Editing a nanobody against a bacterial L,D-transpeptidase

The surface this nanobody covered on its target, a bacterial L,D-transpeptidase, was part helix and part loop, with prolines, alanines and larger nonpolar side chains set among polar ones. All structures and binding effects described here were predicted by a model, and none was measured in an experiment.

Target sequence: MDYETQEPQGTIVVDARHRFLYHVGGKGKATRYGTSVGKAGKTWSGEAVIGRMAKWPVWVPTPEHLAEIPNLAKHIHGMPGGPSNPMGARALYLYQGDVDTVYRIHGTHDIKLIGRTATAGCFGLLNIDVIHLYDQVEIGTRVVVLPP

Starting nanobody: EVQLVESGGGLVQAGDSLRLSCTASGRNISVVVSAWFRQAPGKEREFVSVIIWDVGKIDYADSVRGRFSISADSAKNTVYLQMNSLKPEDTAVYYCAVYVLDRRSGGQVPYSSVHWGQGTQVTVSS

Predicted complex (target, then binder):
């Protein structure tokens, strides 16, 4: 789609306010994906890079998940990837320098979350969308999260 | 950087009690969840207990329910595991895991990360 930005080609731009994620292409174009935004994702803006990528990622529950369902603590060493894993088919891990921000762009099986604010997770895409994005990006890809 | 110091392990006889502790230290840290895991030789690390500090919710693995008790002292950033009626099957290296609020993003997003202790050996002889 047409998308005018100052960001270089290859940059991921997360528009958490409108719940879209853009992968900037050349010539004023970008690929737009619908995204869910977790509570933490609504309060953060800034710049990062992809520091790690995973297919069928291991999931570690957040404190918010544990406050609601303490039994998830059995997974804090990592839930294996799979159909029940809330990170879905792919994850892109956001870093600032060598520091893991703990922000993720990841898949989801729950289509109802796309375009909405979710209580958990950072930036979720449908699995088909995150697979498509994953195949277009690499470690070191610039990520900008716009102010809300 | 977060540092975890576990203590209280040792060699005891079946039926005895032990109390493990795990203290978190570091600059500008807040512990929000603590858990205990254990790993016997040749086995995978398994969940023992969790406490969610803010809401006071607690859970236990079925194998220890009724014998073990988890508690926390927020003033000391310390979690405890009181282990009563110990059995030889409880022999393992016990690890604490803590969720700590990370303030390196300028405090704008207090997202937590999980930190693991180095473990303390508990050996229960028959």

Residues are numbered sequentially along each chain, without an antibody numbering scheme. At the start, the binder's CDR loops met a helical stretch of the target at Pro63, Leu66, Ala67 and Pro70, while its framework covered Ala73, Lys74, Ile76 and His77. CDR3 also reached a loop patch formed by the target's Trp44, Val102 and Tyr103. A script chose the edits, and each trial was built on and compared with the best design so far, called the template.

Trial 1. Put simply, Y99M made the binder stick more tightly in the prediction. In CDR3, Tyr99 had hydrogen-bonded to the backbone of the target's Pro61 and lain against Pro61, Thr62, Pro63, Leu66 and Ile76. Methionine kept only Pro63, Leu66 and Ile76. Elsewhere, the binder's Gln108 reached the target's Trp44 and its Val114 reached Ile76, while its Val33 left Pro63. A flexible, nonpolar side chain may have let CDR3 settle better, outweighing the lost hydrogen bond. This design became the template.

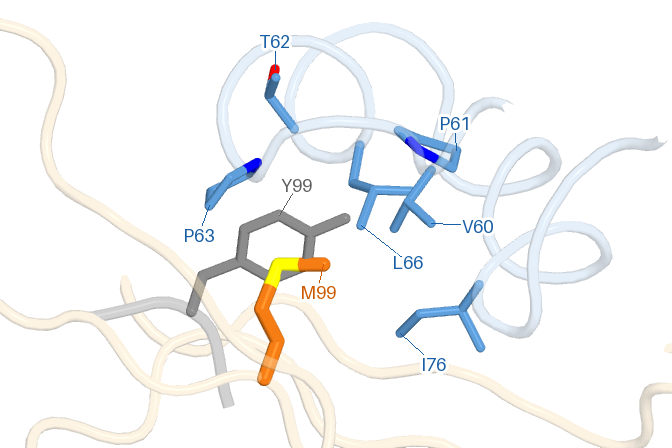
Y99M near the target's Pro61, Pro63, Leu66 and Ile76, with the old side chain in gray, the new one in orange and target residues in blue. Only one of the repeated predictions is pictured each time, with dashes for its possible hydrogen bonds; some don't hold up in repeat predictions, and the text doesn't count them.

Trial 2. V33Y and G107W together were predicted to strongly disfavor complex formation. The binder's Val33, in CDR1, had rested against the target's Leu66, while Gly107 in CDR3 had no consistent contact. The variant could not be placed reliably on the target. Either large ring might have crowded its surroundings, but the pair could not show which was responsible. Both edits were dropped.

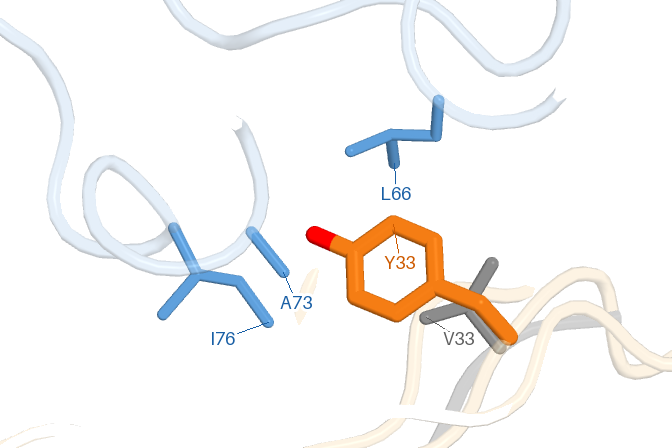
V33Y beside the target's Leu66, Ala73 and Ile76.

Trial 3. G106L with Y111N, both in CDR3, was probably a neutral change, going by the model. Position 106 had no lasting contact as glycine or leucine, and Asn111 touched the target's Val102 as Tyr111 had. That contact apparently did not require an aromatic ring. The template stayed as it was.

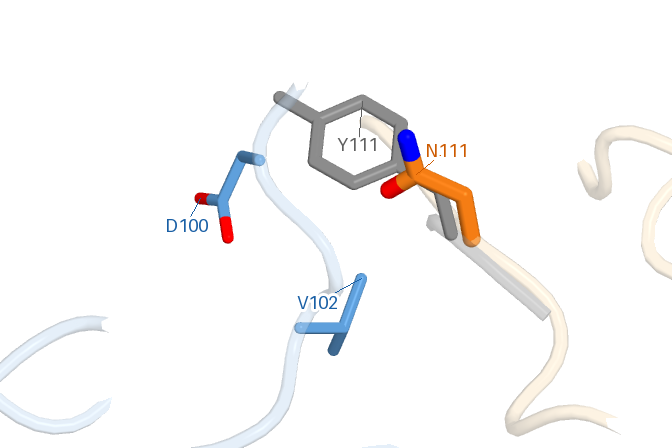
Y111N near the target's Asp100 and Val102.

Trial 4. Compared with the template, the binder carrying I52Y and M99T showed a large loss of predicted affinity. In CDR2, Ile52 had sat against the target's Leu66, Ala67 and Pro70, and the binder's Met99 had covered Pro63, Leu66 and Ile76. No dependable pose remained. Tyrosine may have been too bulky against the helix, or threonine too short and polar to replace methionine. Neither was kept.

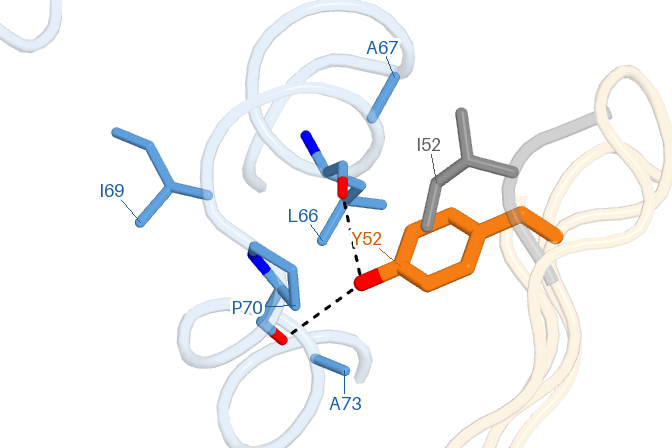
I52Y beside the target's Leu66, Ala67, Pro70 and Ala73.

Trial 5. The model said V109L left the interface about as strong as before. Leucine at this CDR3 position kept valine's contacts with the target's Val102 and Tyr103 and extended to Ala40. The nonpolar patch evidently had room for a longer side chain, but the added contact earned no clear benefit, and the template kept valine.

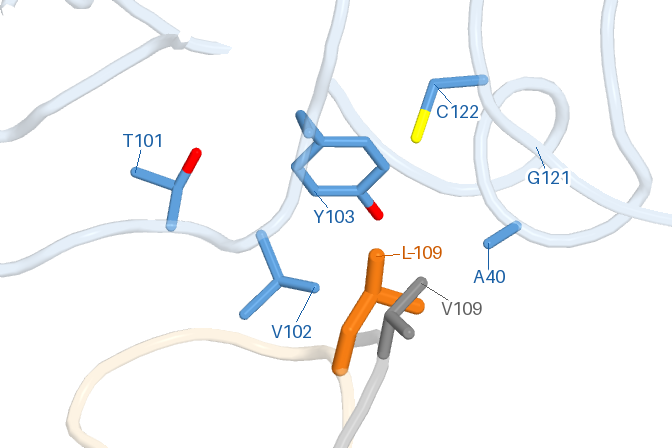
V109L among the target's Ala40, Val102 and Tyr103.

Trial 6. With S105H, the binder was expected to stick much as it had. Serine and histidine at this CDR3 position both only grazed the target's Val99. A side chain at the rim probably had enough solvent around it to grow without consequence. The edit was not adopted.

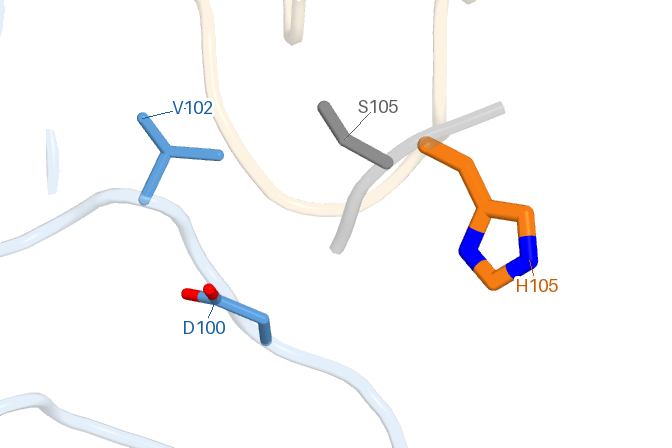
S105H near the target's Asp100 and Val102.

Trial 7. I52P with S105G heavily disfavored the modelled complex. The binder's Ile52 had met the target's Leu66, Ala67 and Pro70, whereas Ser105 had only brushed Val99, and the variant found no convincing pose. Proline was the likelier culprit, since it shortens the side chain and constrains the backbone, though glycine could also have loosened CDR3. Both were discarded.

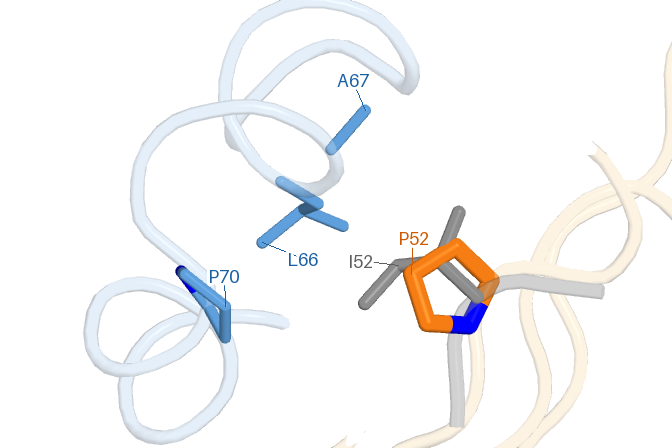
I52P facing the target's Leu66, Ala67 and Pro70.

Trial 8. V33S gave what was predicted to be a far worse binder. Valine had supplied a nonpolar contact with the target's Leu66, and with serine the model could not settle on a complex. Because this edit came alone, it showed that position 33 mattered. A small hydroxyl group probably made a poor neighbor for leucine, and it may also have given CDR1 less support. Valine stayed.

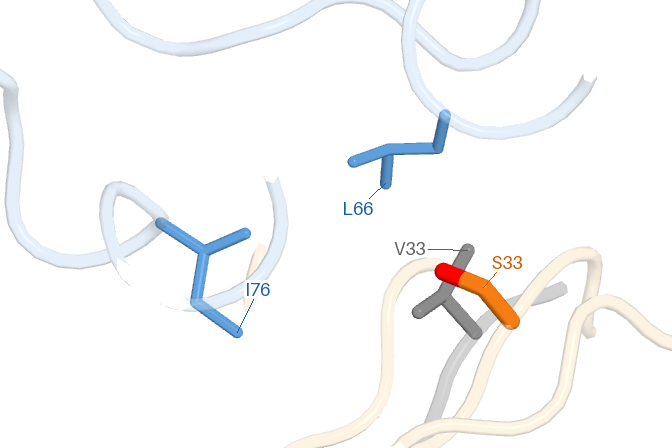
V33S near the target's Leu66 and Ile76.

Trial 9. Relative to the template, V55I brought essentially no change in computed affinity. In CDR2, Val55 had just skimmed the target's Ala67, and the longer isoleucine made fuller contact with it. The extra carbon presumably buried too little surface to matter, and the edit was set aside.

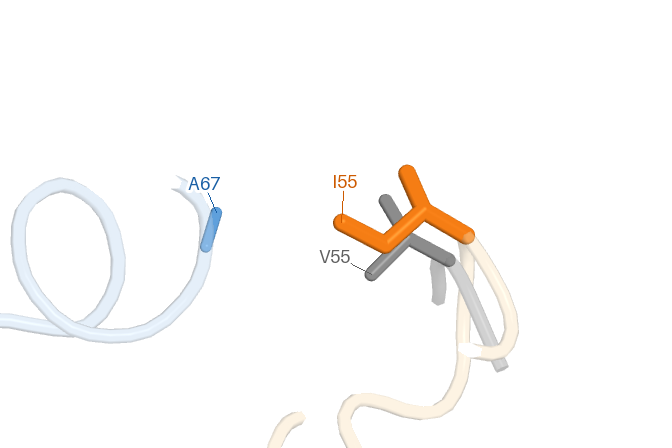
V55I next to the target's Ala67.

Trial 10. According to the model, M99N greatly weakened the interface. Methionine had lain against the target's Pro63, Leu66 and Ile76, and asparagine left no trustworthy pose. Those side chains offered no hydrogen-bond partners for a short amide. Since tyrosine and methionine had both been accommodated, the position seemed to need reach and nonpolar surface, which threonine in trial 4 also lacked. Methionine was retained.

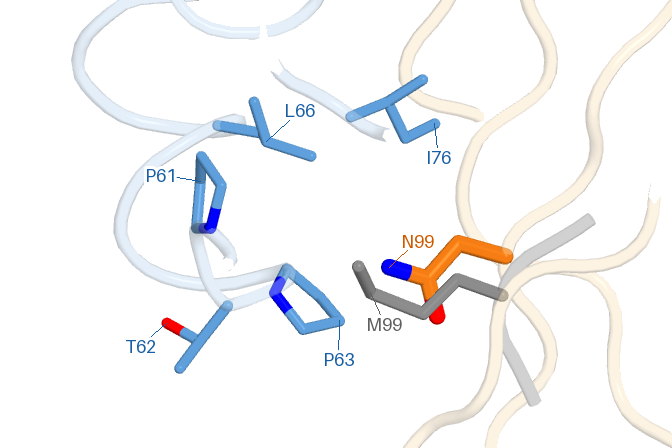
M99N among the target's Pro61, Pro63, Leu66 and Ile76.

Trial 11. L101M left the binder's predicted grip about the same. Leu101 in CDR3 had been at the fringe of the target's Pro63, and methionine had no regular contact. The binder's Gln108 also lost touch with the target's Trp44. Neither contact seemed to contribute much, and the template did not change.

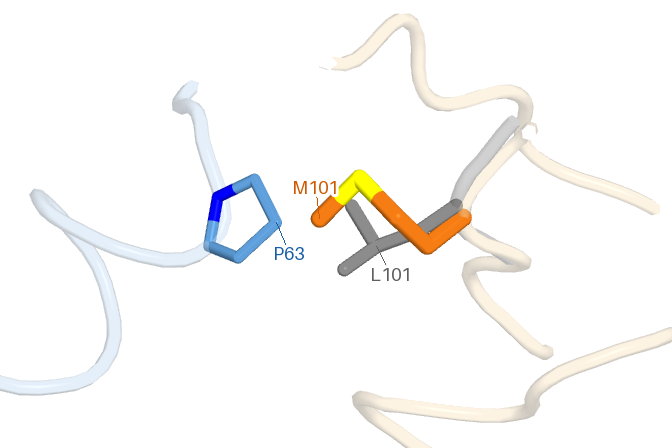
L101M near the target's Pro63.

Trial 12. S112Y likely favored complex formation, the prediction indicated. Both serine and tyrosine at this CDR3 position touched the target's Pro63, but an aromatic ring can cover much more of a proline, a plausible source of the gain. The binder's Val33 also regained Pro63, while its Asp59 lost a hydrogen bond to the target's Asn71 and its Met99 moved off Leu66. This design became the new template.

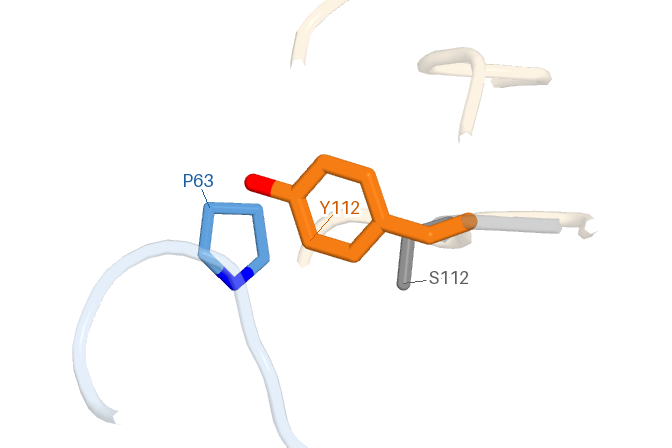
S112Y beside the target's Pro63.

Trial 13. V55S was scarcely distinguishable from the template in the model. Serine, like valine, made only glancing contact with the target's Ala67. With both a larger nonpolar residue and a smaller polar one tolerated, binder position 55 looked peripheral. The edit was not carried forward.

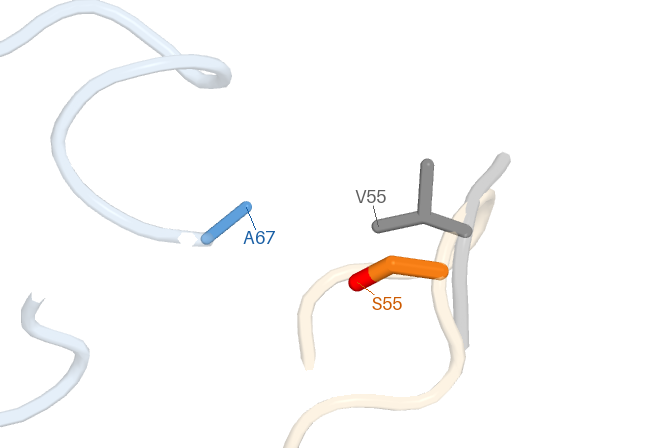
V55S next to the target's Ala67.

Trial 14. Against the template, I52F with S105H showed a steep drop in predicted affinity. In this template, the binder's Ile52 touched the target's Leu66, and Ser105 hydrogen-bonded to the backbone of the target's Asp100. The variant had no credible pose. S105H alone had been harmless in trial 6, which pointed toward a phenylalanine too large to fit against the helix, although that earlier template had lacked the serine's hydrogen bond. Both edits were rejected.

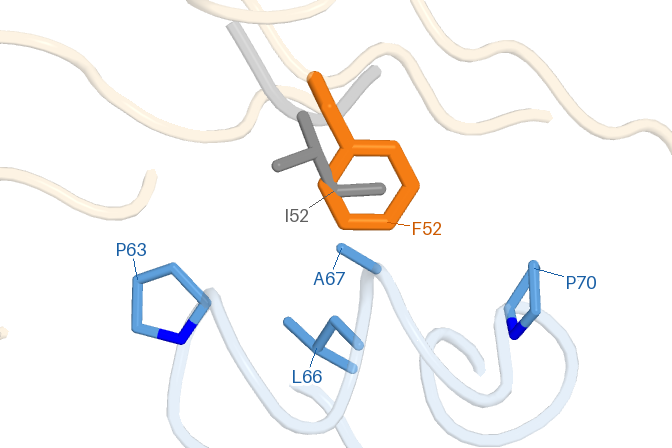
I52F near the target's Pro63, Leu66, Ala67 and Pro70.

Trial 15. The model said S105T left the strength of the interface intact. The hydrogen bond to the target's Asp100 backbone disappeared, and threonine found no stable contact in its place. The bond therefore appeared dispensable, adding to the suspicion that I52F had caused the previous loss. The template kept serine.

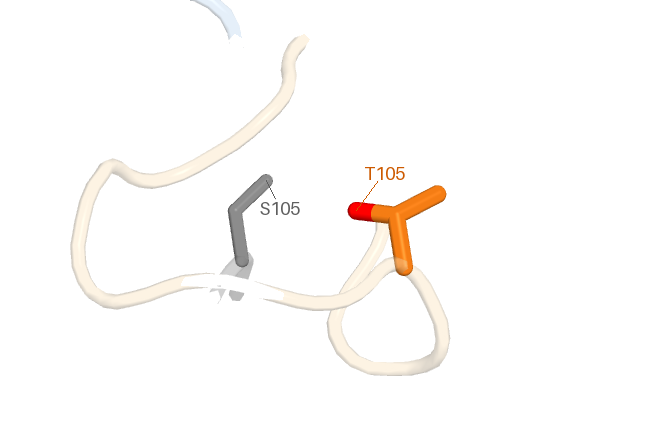
S105T with the old binder laid onto the new pose, and no target residue close enough to be drawn.

Trial 16. Together, Q108P and V109L made the binder hold on more tightly in the prediction. In CDR3, Gln108 had lacked a steady partner, whereas proline nestled against the target's Trp44, Thr101 and Tyr103. Leu109 again added Ala40 to valine's contacts with Val102 and Tyr103, and the binder's Tyr111 picked up the target's Asp100. Proline suits aromatic neighbors and may have stiffened the loop. V109L alone had been neutral on an earlier template, suggesting that proline mattered, but Q108P was never tried alone. Both edits entered the template.

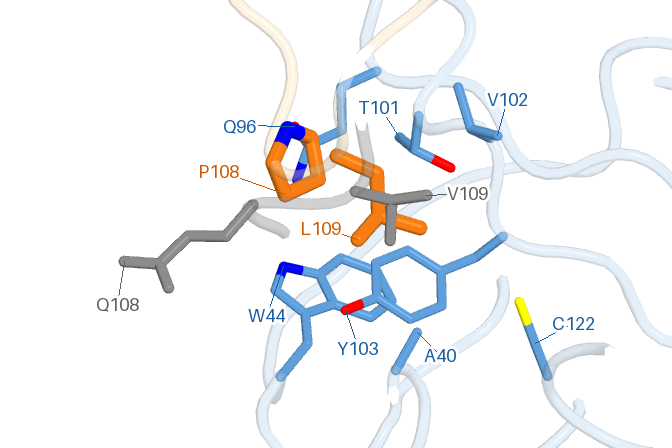
Q108P and V109L beside the target's Ala40, Trp44, Thr101, Val102 and Tyr103.

Trial 17. Y112V was predicted to disfavor complex formation. Valine still touched the target's Pro63. The binder's Lys57 gained contact with the target's Pro70 and its Met99 with Leu66, while its Tyr111 lost Val102. With serine and valine each faring worse than tyrosine, a broad ring over Pro63 seemed to matter more than nonpolar character alone. Tyrosine stayed.

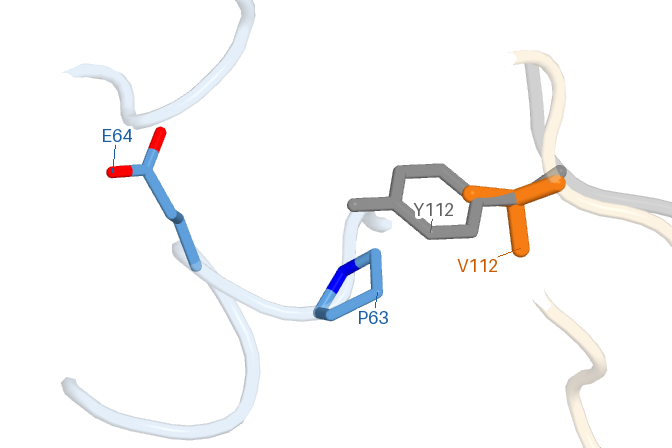
Y112V near the target's Pro63 and Glu64.

Trial 18. G107I was most likely neutral, as modelled. Glycine in CDR3 had hardly reached the target's Val99, while isoleucine pressed against Val99 and Thr101. Meanwhile, the binder's Pro108, Leu109 and Tyr111 lost the target's Thr101, Ala40 and Asp100, respectively. The gains and losses may have cancelled, and the edit was not kept.

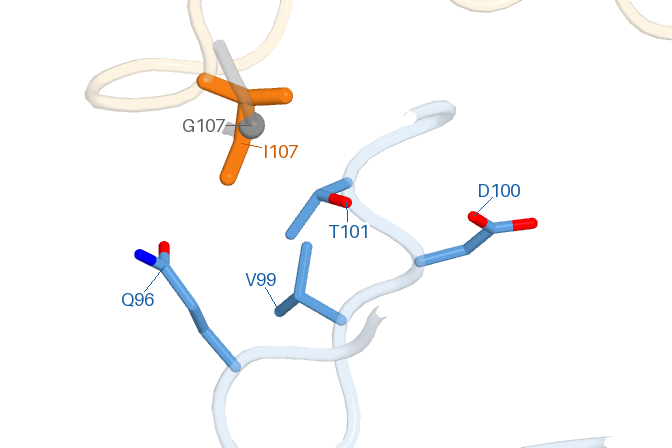
G107I near the target's Val99, Asp100 and Thr101.

The best design overall came from trial 16 and carried Y99M, Q108P, V109L and S112Y, all in CDR3. It was predicted to bind far better than the starting nanobody, with moderate confidence in the modelled interface.

Final nanobody: EVQLVESGGGLVQAGDSLRLSCTASGRNISVVVSAWFRQAPGKEREFVSVIIWDVGKIDYADSVRGRFSISADSAKNTVYLQMNSLKPEDTAVYYCAVMVLDRRSGGPLPYYSVHWGQGTQVTVSS

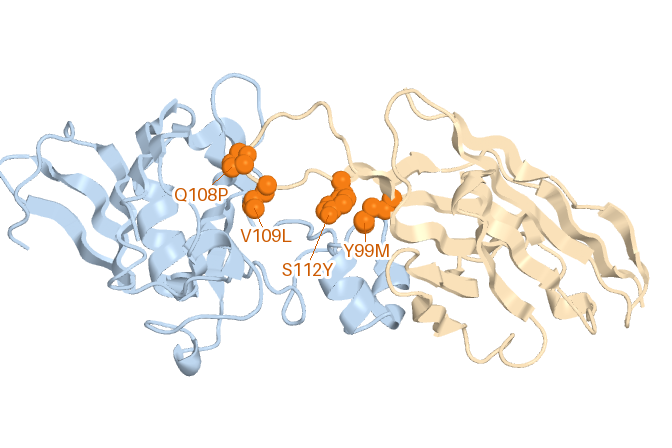
The whole final complex, with the target in pale blue, the binder in pale orange and side chains that differ from the start as orange spheres.

On this target, the predictions favored close nonpolar packing along the helix from Pro63 to Pro70. That meant valine at binder position 33, a long nonpolar side chain such as methionine at 99, and a tyrosine ring at 112 against the target's Pro63. Isoleucine looked the safest choice at 52, although its replacements were only tried alongside other edits. On the loop patch, they favored the binder's Pro108 and Leu109 together, against the target's Ala40, Trp44, Val102 and Tyr103. The framework's Phe37, Phe47 and Trp116 covered the target's Ala73, Lys74 and Ile76, but were never varied.

The predictions argued against short polar residues at binder positions 33 and 99, a small side chain at 112, and probably aromatics or proline at 52. Changes at 55, 101 and 105 offered little, and several hydrogen bonds proved expendable in the model. What the predictions favored most was nonpolar side chains sized to fit the target's prolines, leucine and aromatic rings.